Scientist: The target is a winged helix DNA-binding domain-containing protein from Actinomycetes: MTEQEEKPGRDPIFETGPRLALCALLQGAEWVDFATARDMLGATDSAISRHSRALEDAGYLEVRKGSVGRRPRTWFRLTKTGQTAIRSHLDWLTRLRETLDT

The starting nanobody, numbered sequentially along its chain, is: QVQLQESGGGLVQPGGSLRLSCAASGFTFSNYYMSWVRQAPGKGLEVVSDISGSSKSIYYADSVRGRFTISRDNAKNTLYLQMNSLKPEDTAVYYCAKDAPGDDLISPEYRGPGTQVTVSS

Backbone model:
């Protein structure tokens, strides 16, 4: 039976730990640069690149490229769709946790 | 609102040293690259150095490498620049800047008012 009503909830893209963590870091719609995100997550360059590309392809992440003192720099920010998606996923996890407390 | 305030500038002889400080507030300091940017008289802006939030990634312009040391204290929300072996060419206004996409490092929203460093005999 197909549900007729859209409900906030689980999104499988966030069931990769690094993607969940990256989106949680980016809550608040501020731009965060690549190196800061990598370091806060304890991730490799390749992991950040792979997971940010997946989120960008899903429409959840904005990526801006530029340079600072002729050095390339990359910044990340959640899209409005991405903000909604991560919030819905975290709300779903919260509801799961609450059922464990009953 | 981002607030940045530089201090520690002054007049110094060639070969001397100065330490610049920048007090930051109005944002989560540890989440952002911070930069020192300078403008010599009649010249454009030059990024002197920058440092990631964790201090694990650091950049120096070739003109200052080996003489200047950038650091930060995230507990005190303070950025530093230790300047050694100063040369007359280092004479400039030095700005503390918060990281922002694109060319916004010189916008008042992302930088302090600056501190003058003058290196002269």
């Amino acid at each position: 039976m197909t549900e007729q009503e859209e409900k906030p909830g689980r999104d499988p893209i966030f069931e990769t730990g690094p993607r969940l963590a990256l989106c949680a870091l980016l809550q608040g719609a501020e731009w965060v640069d690549f190196a800061t995100a990598r370091d806060m997550l304890g991730a490799t360059d390749s992991a950040i690149s792979r997971h940010s590309r997946a989120l960008e392809d899903a429409g959840y992440l904005e990526v801006r490229k530029g340079s600072v003192g002729r050095r390339p720099r990359t910044w990340f920010r959640l899209t409005k769709t991405g903000q909604t998606a991560i919030r819905s996923h975290l709300d779903w996890l919260t509801r799961l946790r609450e059922t464990l407390d009953t | 609102q981002v607030q940045l305030q530089e201090s520690g500038g002054g007049l110094v002889q060639p070969g001397g040293s100065l330490r610049l400080s920048c007090a930051a507030s109005g944002f989560t300091f540890s989440n952002y690259y911070m930069s020192w940017v300078r403008q010599a008289p009649g010249k454009g802006l030059e990024v002197v150095s920058d440092i990631s939030g964790s201090s694990k990634s650091i950049y120096y312009a070739d003109s200052v490498r080996g003489r200047f040391t950038i650091s930060r204290d995230n507990a005190k929300n303070t950025l530093y620049l230790q300047m050694n072996s100063l040369k007359p060419e280092d004479t400039a206004v030095y700005y503390c800047a918060k990281d922002a996409p694109g060319d916004d490092l010189i916008s008042p929203e992302y930088r302090g008012p600056g501190t003058q460093v003058t290196v002269s005999s």

Colleague: All structures and binding outcomes here are computed predictions, not measurements.

Scientist: If we swap in K56S/E109A, does the binder hold the target any differently?

Colleague: Not really; predicted binding is about the same. Removing these charges from CDR2 and CDR3 leaves the binder without a reliable placement on the target, just like the start, which remains the baseline.

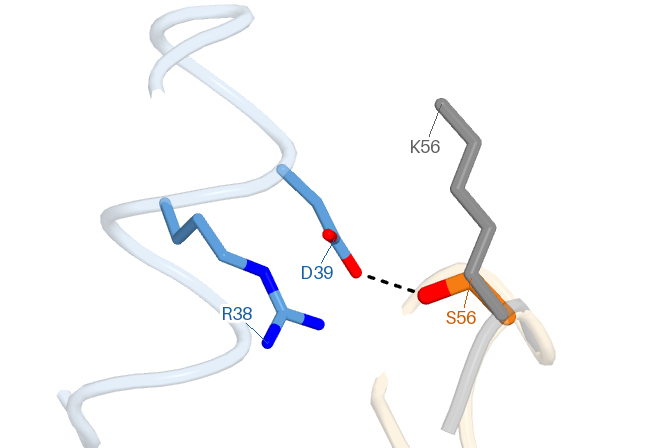
K56S is shown with target R38 and D39, the old side chain gray, the new one orange and target residues blue. Here and below, any dashes link polar atoms that lie close in one sampled model; the text follows the consensus of the predictions, so the two can differ.

Scientist: Would Y59K count as affinity maturation?

Colleague: No, it erodes predicted affinity. A CDR2 aromatic ring becomes a flexible positive side chain, but neither version docks convincingly, so contacts cannot explain the decline.

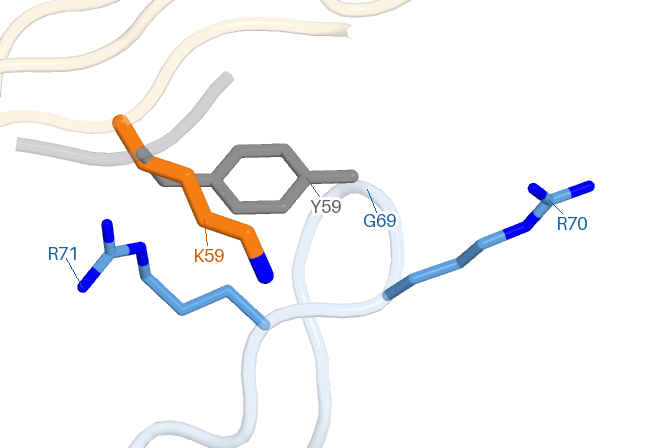
Y59K is shown with target G69, R70 and R71.

Scientist: What's the verdict on P101D?

Colleague: Unfavorable: weaker predicted binding. This trades a rigid CDR3 proline for an acid, again without a trustworthy structure to interpret.

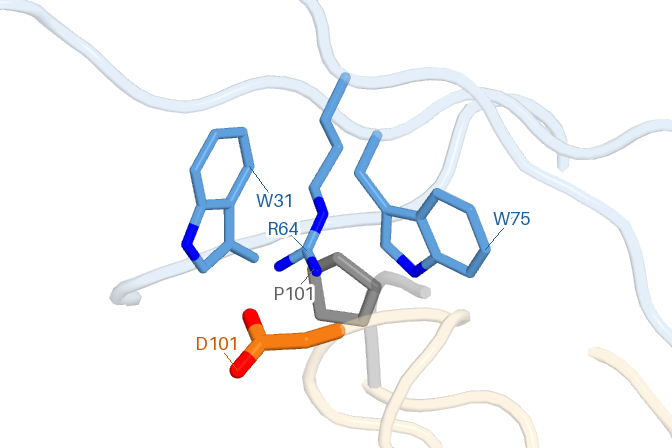
P101D is shown with target W31, R64 and W75.

Scientist: Is the binder improved by S30I/S52M?

Colleague: It appears not; modeled binding worsens. Serines in CDR1 and CDR2 become larger and hydrophobic, yet no clear binding mode emerges. We keep the start.

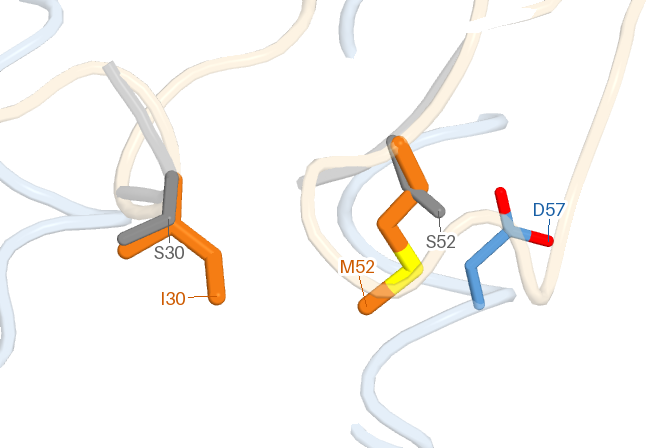
S30I/S52M is shown with target D57, the old binder laid onto the new pose.

Scientist: If we introduce Y33K/S57E, should we expect improvement?

Colleague: Yes, a large improvement is expected, and the binder now has a well-defined position. In CDR1, K33 forms a salt bridge with target D33, although it also lies against the like-charged target R73. In CDR2, E57 rests against target A35 and pairs with target R38. Matching opposite charges plausibly anchors both loops, though this round cannot divide the credit. This becomes the baseline.

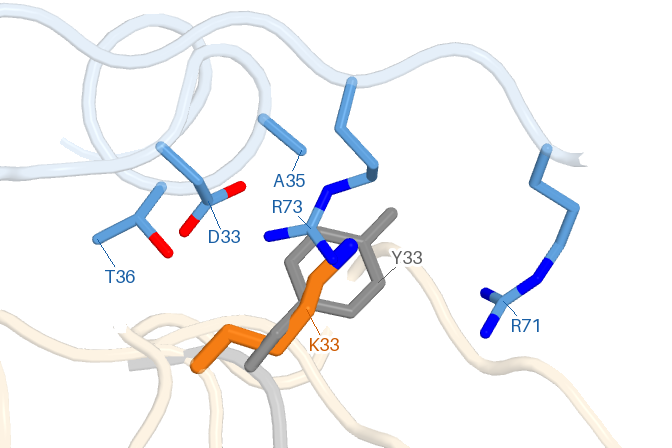
Y33K is shown with target D33, A35, T36, R71 and R73.

Scientist: In which direction does D50Y/D104G push binding?

Colleague: Sharply downward, in the prediction. Binder D50 in CDR2 has a salt bridge to target R71, which neutral tyrosine cannot preserve, while D104 in CDR3 only grazes target S67. Losing the bridge is a likely cause, but glycine could also loosen CDR3, and the variant's placement is uncertain.

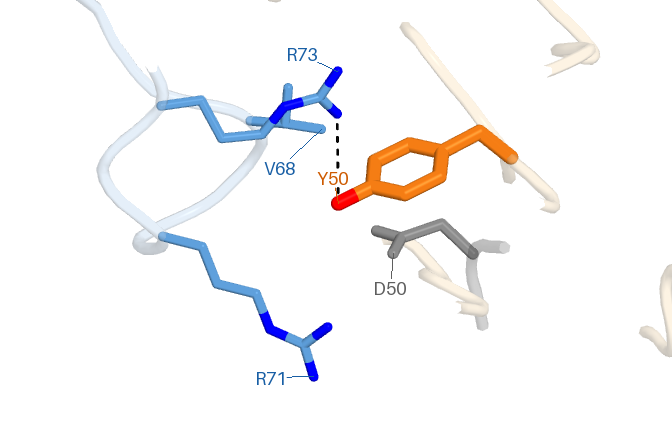
D50Y is shown with target V68, R71 and R73.

Scientist: Does Y32M/D99G change the binder's hold?

Colleague: Yes, it is predicted to lose much of its hold, with no dependable docking. In the baseline, CDR1's Y32 leans on target A29 and hydrogen-bonds to the backbone of target E30. CDR3's D99 pairs with target R73 and hydrogen-bonds to target W75, despite the like-charged target D33 nearby. Neither replacement offers those polar groups, so either could contribute.

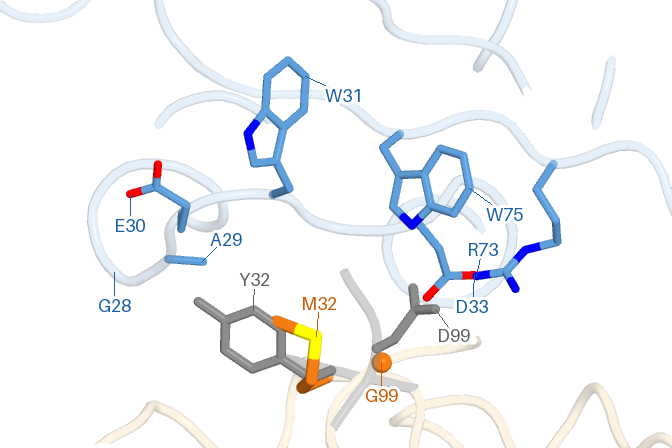
Y32M/D99G is laid onto the earlier pose, with target A29, E30, D33, R73 and W75.

Scientist: Would P101F/G102K mature affinity?

Colleague: No, computed affinity erodes badly. CDR3's P101 nestles against target W31, R64 and W75, and its neighbor G102 just brushes that W75. The variant has no settled position. Bulkier residues may crowd this surface or reshape the loop.

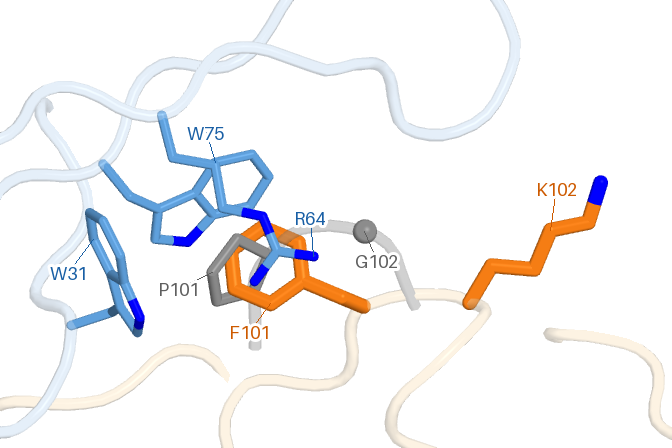
P101F/G102K is shown with target W31, R64 and W75.

Scientist: What's the binding verdict on Y59D/D99M?

Colleague: Very unfavorable: much weaker predicted binding, and no reliable complex. Binder Y59 lies against target R71, and aspartate lacks its broad ring. Methionine cannot reproduce binder D99's salt bridge to target R73. Offering an acid at 59 apparently fails to compensate.

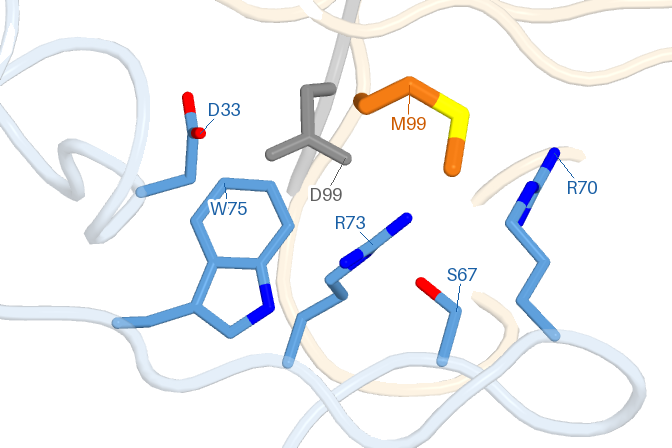
D99M is shown with target D33, R73 and W75.

Scientist: Does D50R/S52R improve the binder?

Colleague: It appears not; modeled binding is far worse, and the placement becomes uncertain. Reversing binder D50's charge probably turns attraction to target R71 into repulsion. Binder S52 only skims target A35, T36 and D39, and arginine there might be too large.

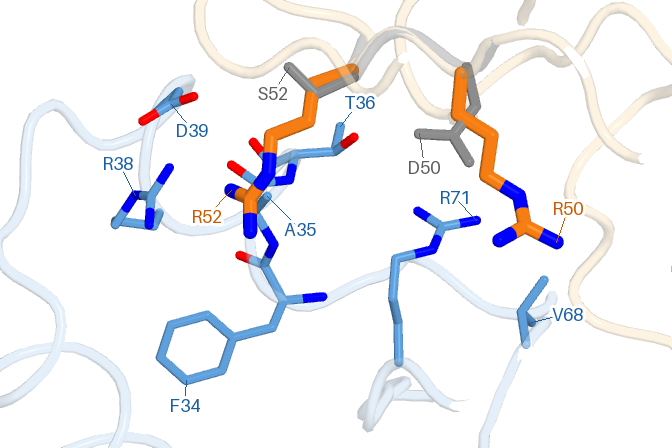
D50R/S52R is laid onto the earlier pose, with target A35, T36, D39 and R71.

Scientist: Should we expect a gain from S54K?

Colleague: No, expect a steep decline. CDR2's S54 hydrogen-bonds to target D39. Lysine sounds attractive beside an acid, yet the variant no longer docks convincingly. I infer that the short hydroxyl fits where a long charged chain cannot.

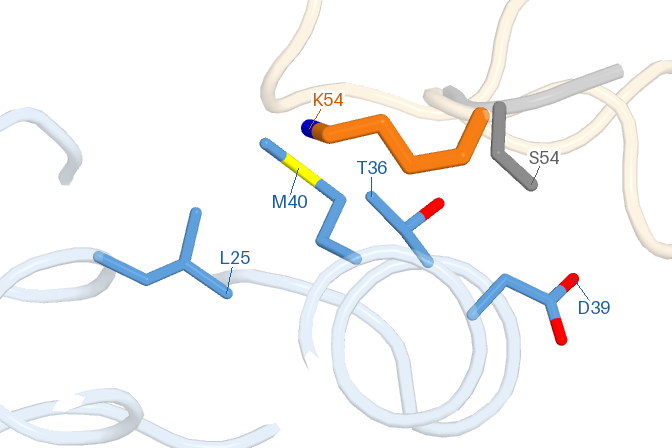
S54K is laid onto the earlier pose, with target L25, T36, D39 and M40.

Scientist: Which way does S30F/D104K push binding?

Colleague: Upward, by prediction. Binder S30 hardly reaches target T36 and M40, whereas F30 settles against that methionine, a good partner for an aromatic ring. Binder position 104 trades its glancing contact with target S67 for proximity to the like-charged target R64, hardly an obvious benefit. Elsewhere, binder D50 gains a salt bridge to target R73. The hydrophobic contact is an appealing explanation, but neither swap is isolated. Both join the baseline.

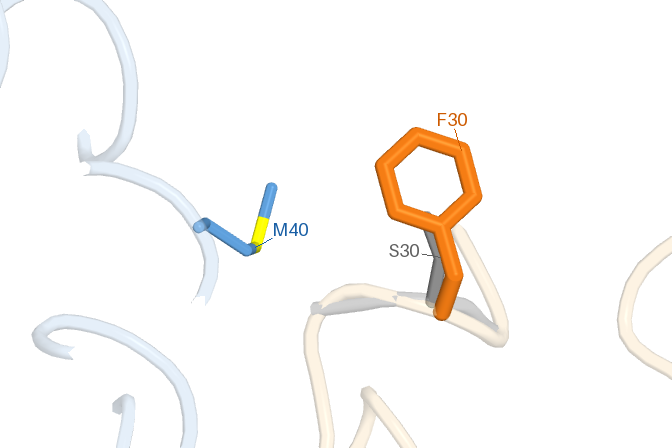
S30F is shown with target M40.

Scientist: With D99G alone, does the binder hold on differently?

Colleague: Yes, its predicted hold weakens. Glycine loses the bridge to target R73 and the hydrogen bond and packing with target W75, only grazing that ring and target W31. The interface also shifts: binder V47 and Y59 meet target V68, and binder I58 gains a backbone hydrogen bond to target R71. However, binder D50 loses its bridge to that arginine, and binder K33 its packing against target R73. The aspartate seems worth keeping despite target D33 nearby.

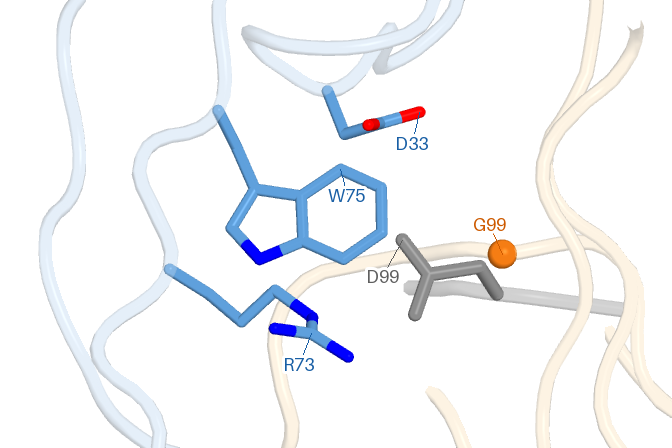
D99G is shown with target D33, R73 and W75.

Scientist: Is K56H an affinity-maturing change?

Colleague: No, predicted affinity stays flat. Either CDR2 side chain rests against target D39, although binder S54 loses its packing there. Lysine does not seem essential, but the baseline retains it.

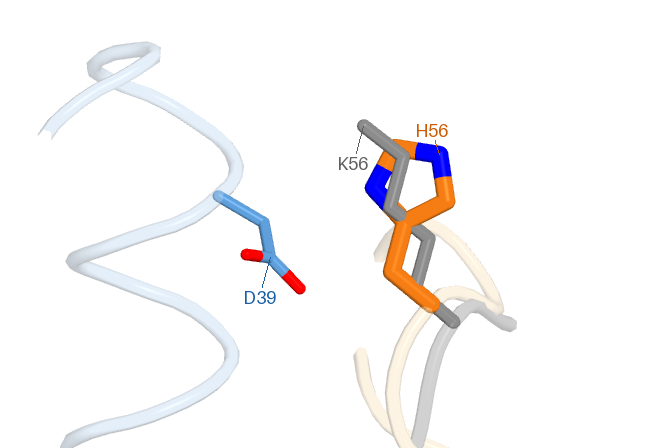
K56H is shown with target D39.

Scientist: And the verdict on N31L?

Colleague: Favorable: stronger predicted binding. CDR1's N31 makes only faint contact with target L25, A29, V32, T36 and M40, a mostly nonpolar patch. Leucine fits against target L25, probably suiting these surroundings better than a polar amide. It enters the baseline.

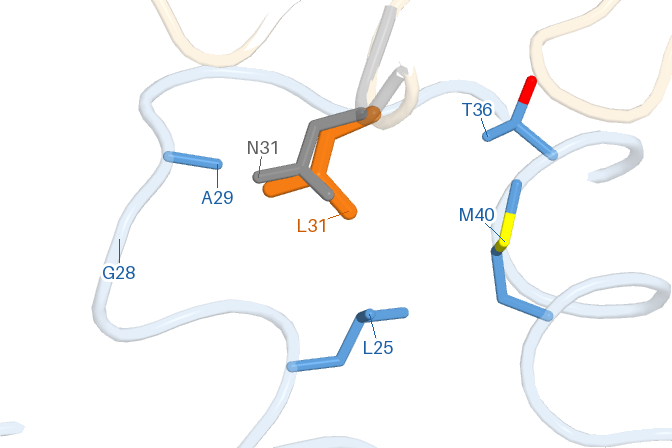
N31L is shown with target L25, A29, T36 and M40.

Scientist: Is the binder improved by K33Y/K56S?

Colleague: It appears not; computed binding worsens. Binder Y33 still contacts target D33 and R73, but the salt bridge is gone. Binder S56 replaces packing against target D39 with a hydrogen bond, and binder Y32 loses its packing against target A29. I suspect the lost bridge, since position 56 tolerates histidine, but the paired swaps leave that unproven.

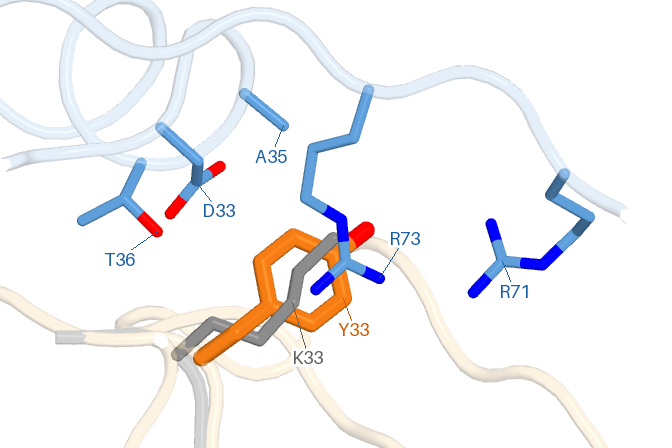
K33Y is shown with target D33, A35, T36, R71 and R73.

Scientist: If we introduce L31D/P101I, should binding improve?

Colleague: No, expect a large decline, with no clear docking position. Aspartate puts a charge where binder L31 meets the hydrophobic target L25. Isoleucine removes the proline ring that fits against target W31, R64 and W75. Either could be responsible, and neither is kept.

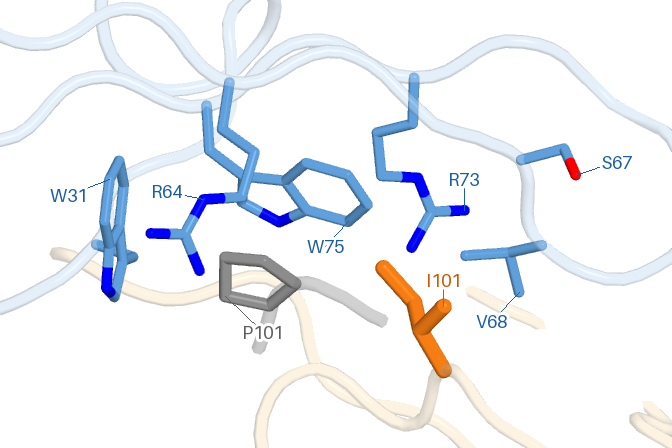
L31D/P101I is laid onto the earlier pose, with the view on P101I and target W31, R64 and W75.

Scientist: Which design comes out best overall?

Colleague: The one carrying S30F/N31L/Y33K/S57E/D104K, with a confidently modeled interface and far better predicted binding than the start: QVQLQESGGGLVQPGGSLRLSCAASGFTFFLYKMSWVRQAPGKGLEVVSDISGSSKEIYYADSVRGRFTISRDNAKNTLYLQMNSLKPEDTAVYYCAKDAPGDKLISPEYRGPGTQVTVSS

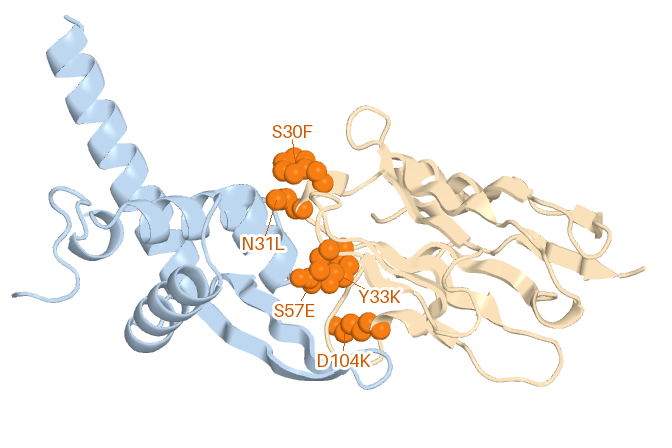
The final complex has the target pale blue, the binder pale orange and the side chains changed from the start as orange spheres.

Scientist: So what does this target want from a binder?

Colleague: The predictions favor hydrophobic contacts alongside carefully placed charges. In CDR1, that means nonpolar F30 and L31 against target M40 and L25, aromatic Y32 at target A29 and E30, and positive K33 opposite target D33. They favor binder acids facing the target's arginines: D50 with R71 and R73, E57 with R38, and D99 with R73. They also favor keeping the binder's small, polar S54 at target D39, its Y59 ring against target R71, and its compact P101 against target W31, R64 and W75.

Single swaps support L31, S54 and D99 most directly; the other contacts rest mainly on paired swaps. The predictions argue against removing the acids at binder positions 50 and 99, replacing its P101, or putting a long lysine at 54 merely because an opposite charge lies nearby.